# Side-chain swaps in a minibinder against a YchJ-like NTF2-like domain

A tryptophan on a β-strand, set among phenylalanines and a tyrosine, marks the site considered here on a bacterial YchJ-like middle NTF2-like domain-containing protein. Loops rich in acidic residues border this aromatic surface. All structures and binding effects described here are computed, and none has been measured.

Target sequence: MRTASTAERLMRSRFSAFAVHDAAYLLRSWHPSTRPEEIDFDPRLRWTRLEILGTTDGTPFHTEGTVEFRAHYTVRGEEGSQHENSRFARVDGAWVYVDAME

Starting design, a minibinder of 65 residues: SEFEEQVRALFEKGKLGGSYMAYLQFVLRLAAESDEEESVEEAEKLMEIVKRLYREYKRRKAAAQ

Here is the predicted structure of the unmutated complex.
């Protein structure tokens, strides 16, 4: 079983999952208390680049952490980005995404 | 507003998580259903509303504890 060793590695894998529309991976790696019932993908939206801006904790020796990032995207060729500072935690030893703080 | 009430209901039902990346897909899907084409600028305006409503939802849940 492969699991991310750090919160940052988990965030990078989730960005890839968003980009390839892997809903199952996103739901499996989402904290149960904040997990949505489903994830709808819009085919016009393309996630193009993940920019990690900073982290707190989230190392192999921690049980909680944050990852601040800017996710870049295009819609019909127009560029945009989303900034998020996100909480991560371990559930049964595995890092999962909790939610956005800001 | 009608949009805000819809979003609040979705949070109560557990249909929206706390991911801004997922919110963007939701906002764009709604625009398509209403035959409107959203610019990035307009989508981001709607995104700020959804983010605010999520923070409201979290505060209310925390206060109920």
């Amino acid at each position: 079983m492969r699991t991310a060793s750090t919160a940052e590695r988990l965030m990078r894998s989730r960005f890839s999952a968003f980009a390839v529309h892997d809903a199952a991976y996103l739901l499996r790696s989402w904290h149960p208390s904040t997990r949505p019932e489903e994830i709808d993908f819009d085919p016009r939206l393309r996630w193009t680049r993940l920019e990690i801006l900073g982290t707190t904790d989230g190392t192999p020796f921690h049980t909680e952490g944050t990852v601040e990032f800017r996710a870049h995207y295009t819609v019909r060729g127009e560029e945009g980005s989303q900034h998020e500072n996100s909480r991560f935690a371990r559930v049964d030893g595995a890092w999962v995404y909790v939610d956005a703080m800001e | 507003s009608e949009f805000e009430e819809q979003v609040r209901a979705l949070f109560e039902k557990g249909k929206l998580g706390g991911s801004y990346m997922a919110y963007l897909q939701f906002v764009l899907r709604l625009a398509a259903e209403s035959d409107e084409e959203e610019s990035v600028e307009e989508a981001e305006k709607l995104m700020e509303i959804v983010k605010r409503l999520y923070r409201e939802y979290k505060r209310r849940k925390a206060a109920a504890q």

In the starting model, helix 2 of the binder lies across target F18, L45 and W47. The loop before it meets target W30, E37, Y97 and A100, while helix 3 runs past target Y73, Q82 and D99. Each trial makes one swap in the binder and is compared with the best design so far, from which it is built.

## The acidic edge and the nonpolar centre

Trial 1, K58E, is predicted to diminish binding sharply. The lysine, late in helix 3, forms a salt bridge with target D99 and a hydrogen bond to the backbone of target A100. With glutamate there, the binder cannot be placed reliably on the target. The likely cause is the charge reversal, which turns attraction to D99 into repulsion.

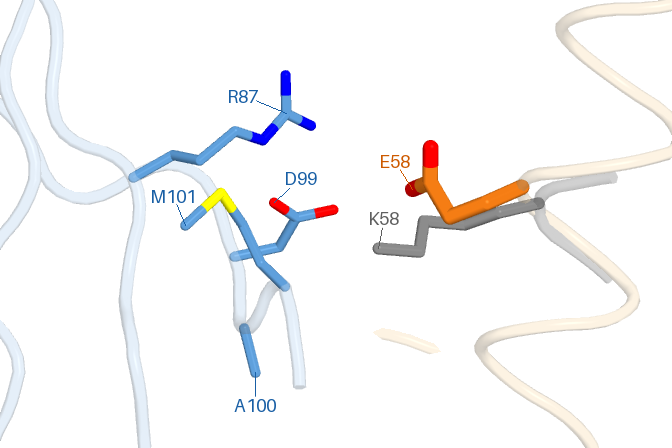
K58E overlaid on the earlier pose, with the old side chain in gray, the new one in orange, and target R87, D99, A100 and M101 in blue. Throughout, dashed lines are the polar contacts of just the one model drawn; the text counts only contacts that most of the models share.

With L28W in trial 2, the modelled interface improves. The leucine in helix 2 rests against target D42 and L45, and its backbone hydrogen-bonds to target R44. Tryptophan keeps these contacts and also reaches target V75, so its broad ring plausibly covers more nonpolar surface. Nearby, binder Q25 gains a hydrogen bond to the backbone of target D42, and binder R29 meets target F41. L28W is carried forward.

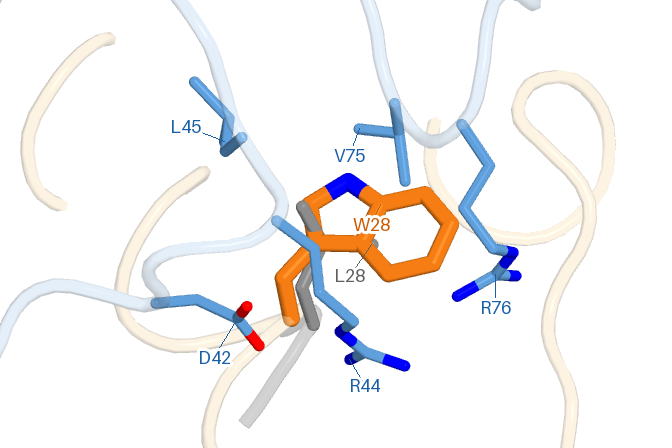
L28W beside target D42, R44, L45, V75 and R76.

Trial 3, M21L, leaves predicted binding about the same. The methionine extends from helix 2 into a pocket lined by target F15, F18, W47, F69 and A71. Leucine touches all of these except F15, and binder Y20 loses a hydrogen bond to the backbone of target M101. A nonpolar residue of similar size apparently suffices, but M21 stays.

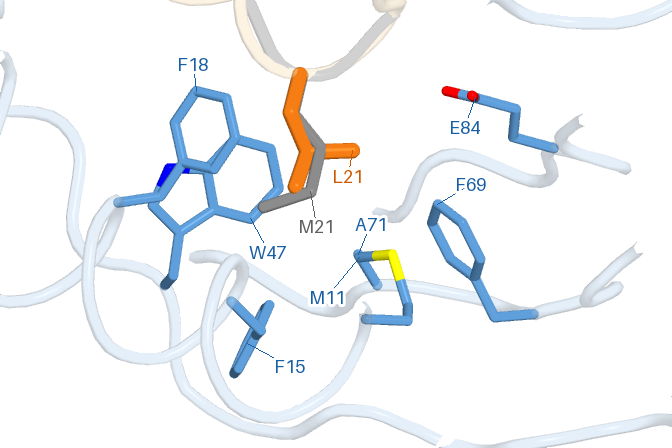
M21L among target F15, F18, W47, F69 and A71.

W28F, in trial 4, makes no appreciable difference to predicted binding. Phenylalanine preserves the contacts with target D42, L45 and V75 and the backbone hydrogen bond to target R44, and it adds target Y73. Either aromatic side chain seems able to cover this patch. The best design so far keeps W28.

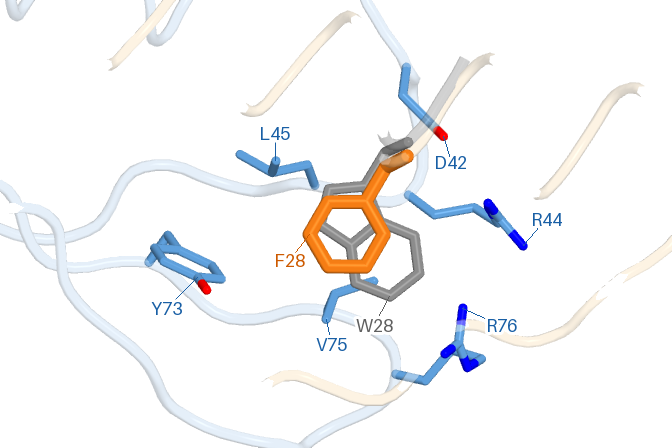
W28F with target D42, R44, L45, Y73 and V75.

## The binder's loop, the aromatic pocket and the surface around target Y73

In trial 5, G14F, the modelled interface deteriorates severely. This glycine lies in the loop before helix 2 and forms a backbone-to-backbone hydrogen bond with target E37. The variant yields no dependable binding arrangement. Glycine permits backbone angles and close approaches that other residues do not, so phenylalanine may distort the loop or crowd the target.

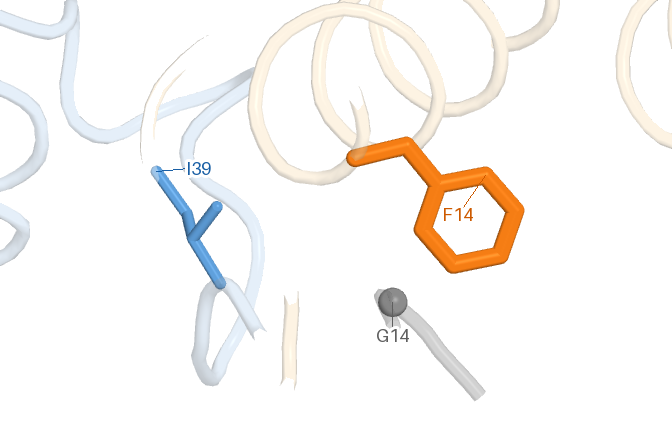
G14F superimposed on the earlier pose, near target I39.

Trial 6 makes M21W, which is predicted to diminish binding greatly. Tryptophan touches every pocket residue that methionine does, plus target M11. However, binder A22 parts from target F18, binder R29 parts from target F41, and binder Y20 loses its hydrogen bond to target M101. Since leucine is tolerated here, the bulky ring probably overfills the pocket and shifts helix 2.

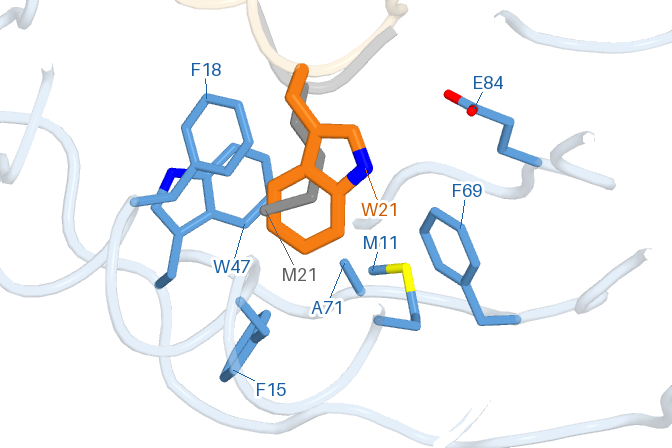
M21W among target M11, F15, F18, W47, F69 and A71.

V40N follows in trial 7, and the modelled interface deteriorates markedly. Early in helix 3, the valine sits against target Y73 and E78, with a hydrogen bond from its backbone to E78. Asparagine only grazes target E79, and binder Y20, A22 and R29 lose the same contacts as in trial 6. A polar amide appears to be a poor substitute for the branched hydrocarbon against the tyrosine ring.

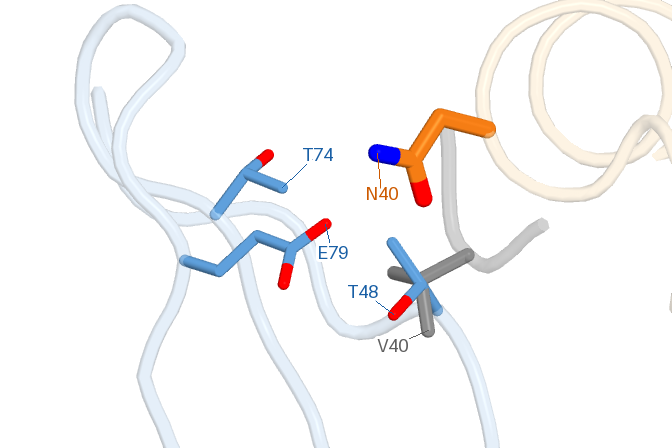
V40N with the old binder laid onto the new pose, near target T48, T74 and E79.

Predicted binding falls steeply with L24E in trial 8. The leucine projects from helix 2 onto target L45, W47 and Y73, whereas the glutamate variant has no trustworthy docked position. Burying a carboxylate on this largely nonpolar surface would strip away its water without offering a countercharge, which could explain the result.

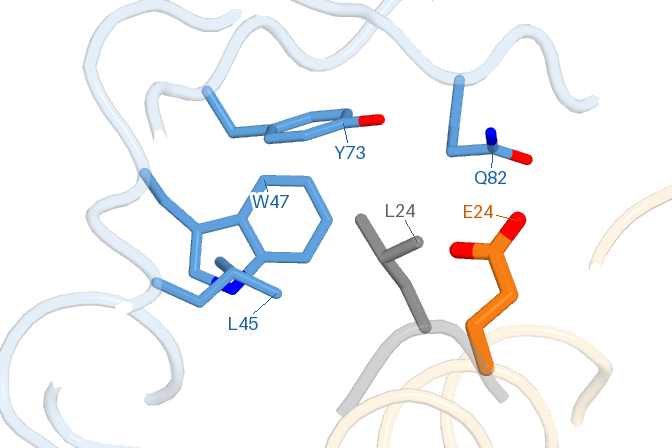
L24E overlaid on the earlier pose, with target L45, W47, Y73 and Q82.

Trial 9, M47A, is predicted to boost binding. The methionine in helix 3 leans on target Q82, while alanine makes no persistent contact with the target. In the variant, binder L24 reaches Q82 and binder E44 settles against target Y73, although binder R29 loses its packing against target F41 and D42. Removing the long side chain may let its neighbours seat more closely. The best design so far now carries L28W+M47A.

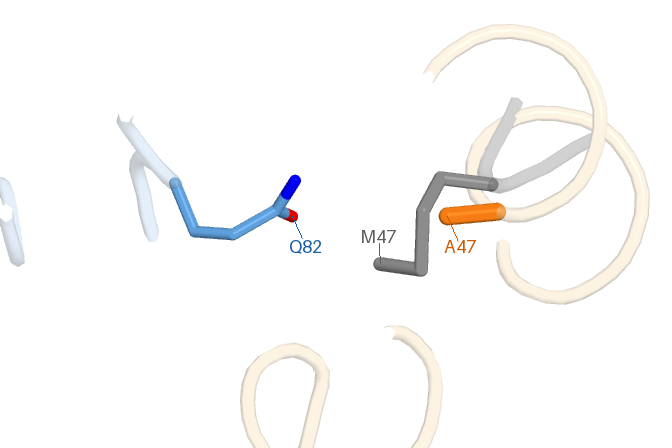
M47A next to target Q82.

## Helix 2 and the loop leading into it

The modelled interface deteriorates with L24V in trial 10. Valine touches target L45, W47, Y73 and Q82, just as leucine does, and binder R29 even gains contacts with target D42. The contacts therefore do not explain the decline. Valine's shorter reach or its lower tendency to form helices may contribute.

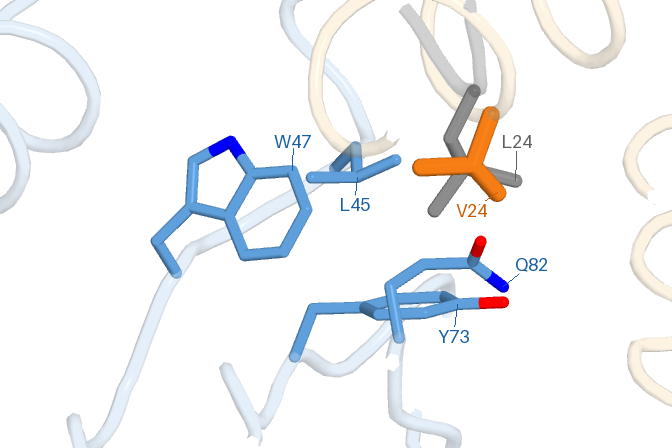
L24V facing target L45, W47, Y73 and Q82.

Trial 11 introduces W28E and is predicted to diminish binding drastically. In the best design so far, the tryptophan covers target D42, R44, L45 and V75. With glutamate, the binder's placement becomes uncertain. The swap removes a broad nonpolar face and would bring a negative charge near target D42, and either change could be responsible.

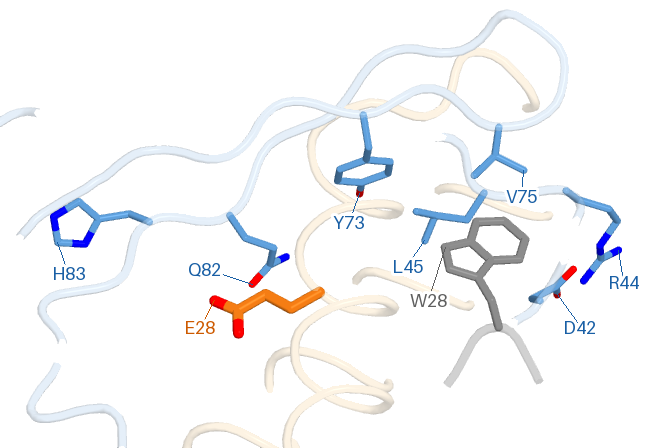
W28E superimposed on the earlier pose, with target D42, R44, L45, Y73 and V75.

With L16F in trial 12, predicted binding diminishes. This loop leucine only brushes target P36, and phenylalanine makes similarly faint contact with target W30 and P36. The larger changes involve its neighbours. Binder G14 and K15 lose their bonds to target E37, K15 pairs with target E38 and D40 instead, and the backbone of binder G17 bonds to target W30. Binder Q25 also leaves target L45. The ring seems to push the loop into a less favorable arrangement.

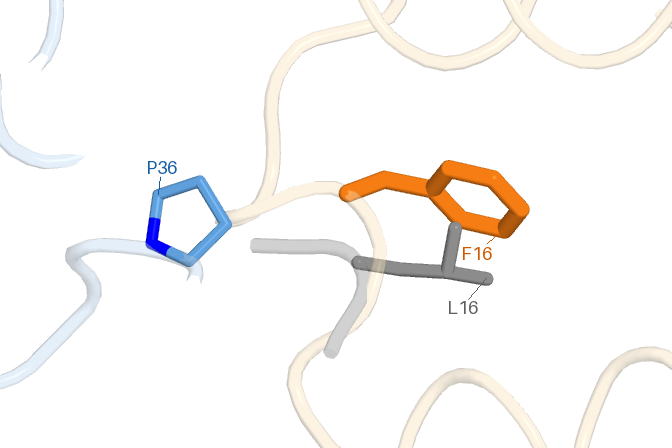
L16F near target P36.

Trial 13 tests L24F, and the modelled interface deteriorates. Phenylalanine retains leucine's partners, target L45, W47, Y73 and Q82, and binder W28 gains contact with target R76. However, binder E44 no longer rests on target Y73 or bonds to the backbone of target S81, perhaps because the ring displaces helix 3. Together with the valine and glutamate swaps, this suggests that position 24 depends on both nonpolar character and leucine's shape.

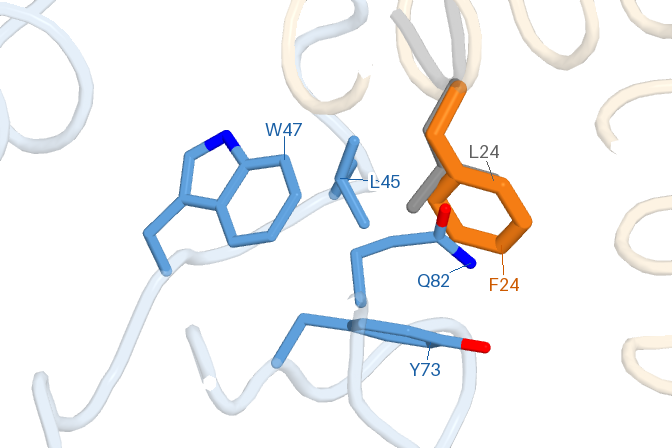
L24F facing target L45, W47, Y73 and Q82.

## Helix 3 and the start of helix 2

V40A, in trial 14, is predicted to diminish binding substantially. Alanine maintains none of valine's contacts with target Y73 and E78. Farther away, binder R29 stops packing against target D40, and binder R55 loses a salt bridge with target E102. Since both alanine and asparagine fare badly, this position appears to need nonpolar bulk, which a methyl group alone does not supply.

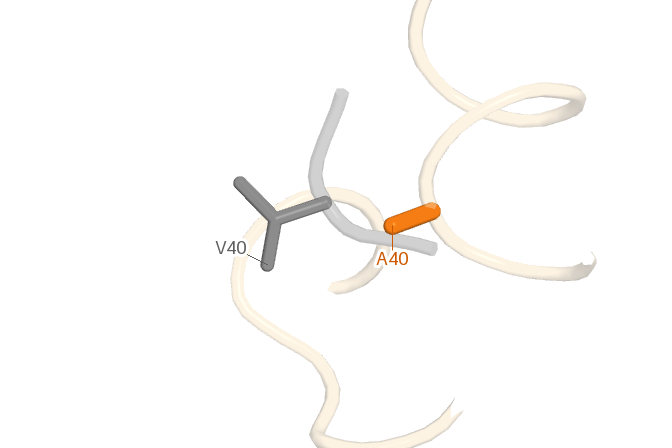
V40A with the old binder laid onto the new pose, where no target residue is close enough to be drawn.

In trial 15, S19I causes the modelled interface to deteriorate sharply. The serine, just before helix 2, fits against target W30 and Y97. Isoleucine keeps only W30, and binder Q25 loses target L45. The space may be too tight for a branched side chain, despite its aromatic lining. Serine also commonly caps the start of a helix, a role that isoleucine's side chain cannot fill.

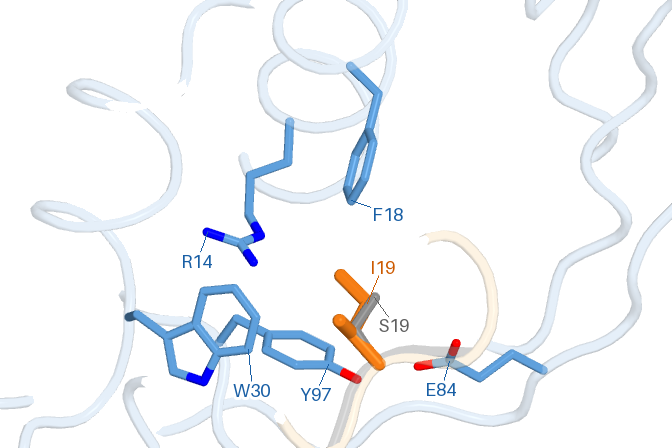
S19I with target R14, F18, W30, E84 and Y97.

Trial 16, Y20P, brings a large drop in predicted binding. The tyrosine at the start of helix 2 lies against target E84, A100 and E102, and its backbone hydrogen-bonds to E84. Proline holds no lasting contact, plausibly because it lacks both the aromatic ring and a backbone NH. The disruption spreads, as binder Q25 loses target L45 and binder V40 and K51 lose their hydrogen bonds to target E78 and Q82, respectively.

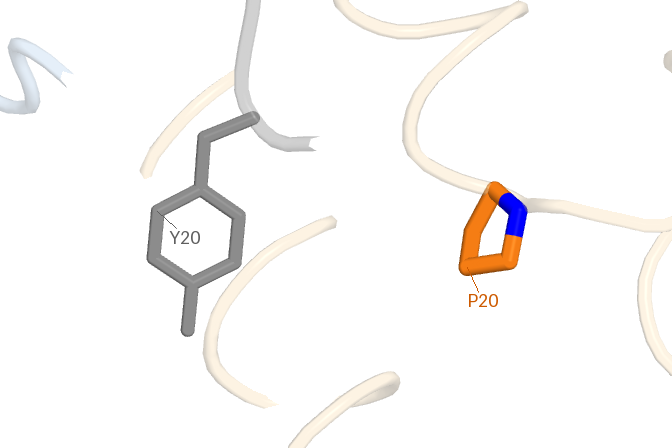
Y20P with the old binder laid onto the new pose and no target residue near enough to show.

With Y20F in trial 17, the modelled interface deteriorates greatly. Phenylalanine retains the packing and backbone hydrogen bond with target E84, but trades target A100 and E102 for target Q82. The salt bridge between binder R55 and target E102 also disappears. Only a hydroxyl has been removed, so that group may help hold the ring against the target's C-terminal segment, although no specific hydrogen bond from it accounts for so large an effect.

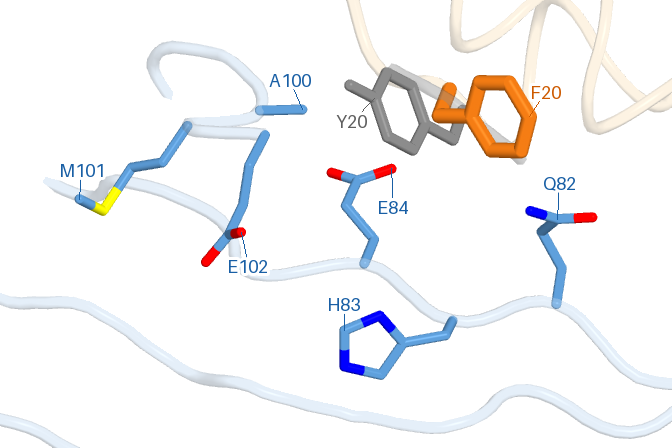
Y20F among target Q82, E84, A100, M101 and E102.

E44R, in trial 18, is predicted to diminish binding. The glutamate in helix 3 rests on target Y73 and hydrogen-bonds both to that residue and to the backbone of target S81. Arginine finds no stable partner. Binder L24 also loses target Q82, and binder V40 loses its hydrogen bond to target E78, while new contacts from binder Y20 and R29 fail to compensate. This spot seems to call for a hydrogen-bond acceptor, even though the neighbouring target loop is acidic.

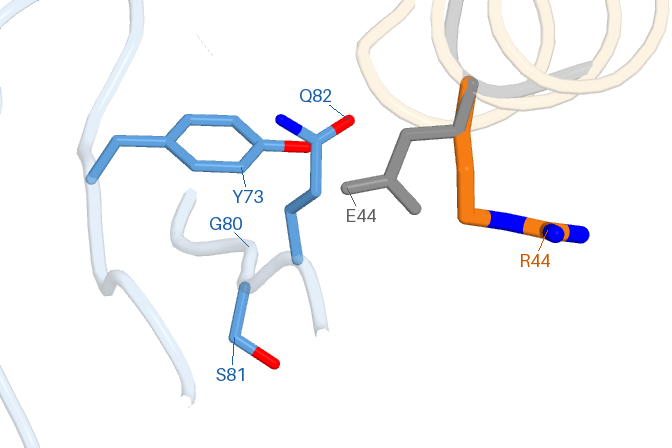
E44R beside target Y73, G80, S81 and Q82.

## The whole interface

The best design overall is L28W+M47A. Its interface is modelled with confidence, and the two swaps together are predicted to boost binding greatly over the starting design.

Final sequence: SEFEEQVRALFEKGKLGGSYMAYLQFVWRLAAESDEEESVEEAEKLAEIVKRLYREYKRRKAAAQ

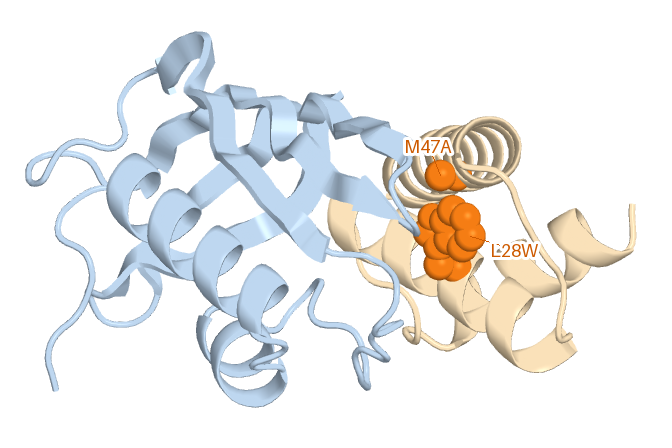
The final complex, with the target in pale blue, the binder in pale orange, and the side chains changed by L28W+M47A as orange spheres.

The predictions favor a binder whose helix 2 presents nonpolar side chains matched in size to the target's surface. Position 21 takes methionine or leucine in the pocket around target F18, W47 and F69. Position 24 does best with leucine against target L45, W47 and Y73, and position 28 with tryptophan or phenylalanine extending to target V75. Position 20 favors tyrosine, hydroxyl included, against target E84, A100 and E102.

Around this core, the models prefer the binder's small G14 and S19 in the loop, with leucine retained at position 16. On helix 3 they favor valine at 40 and glutamate at 44 against target Y73, alanine over methionine at 47, and lysine at 58 opposite target D99. They disfavor negative charge at binder positions 24, 28 and 58, added bulk at 14, 16, 19, 21 and 24, valine at 24, proline or phenylalanine at 20, a smaller or polar residue at 40, and arginine at 44.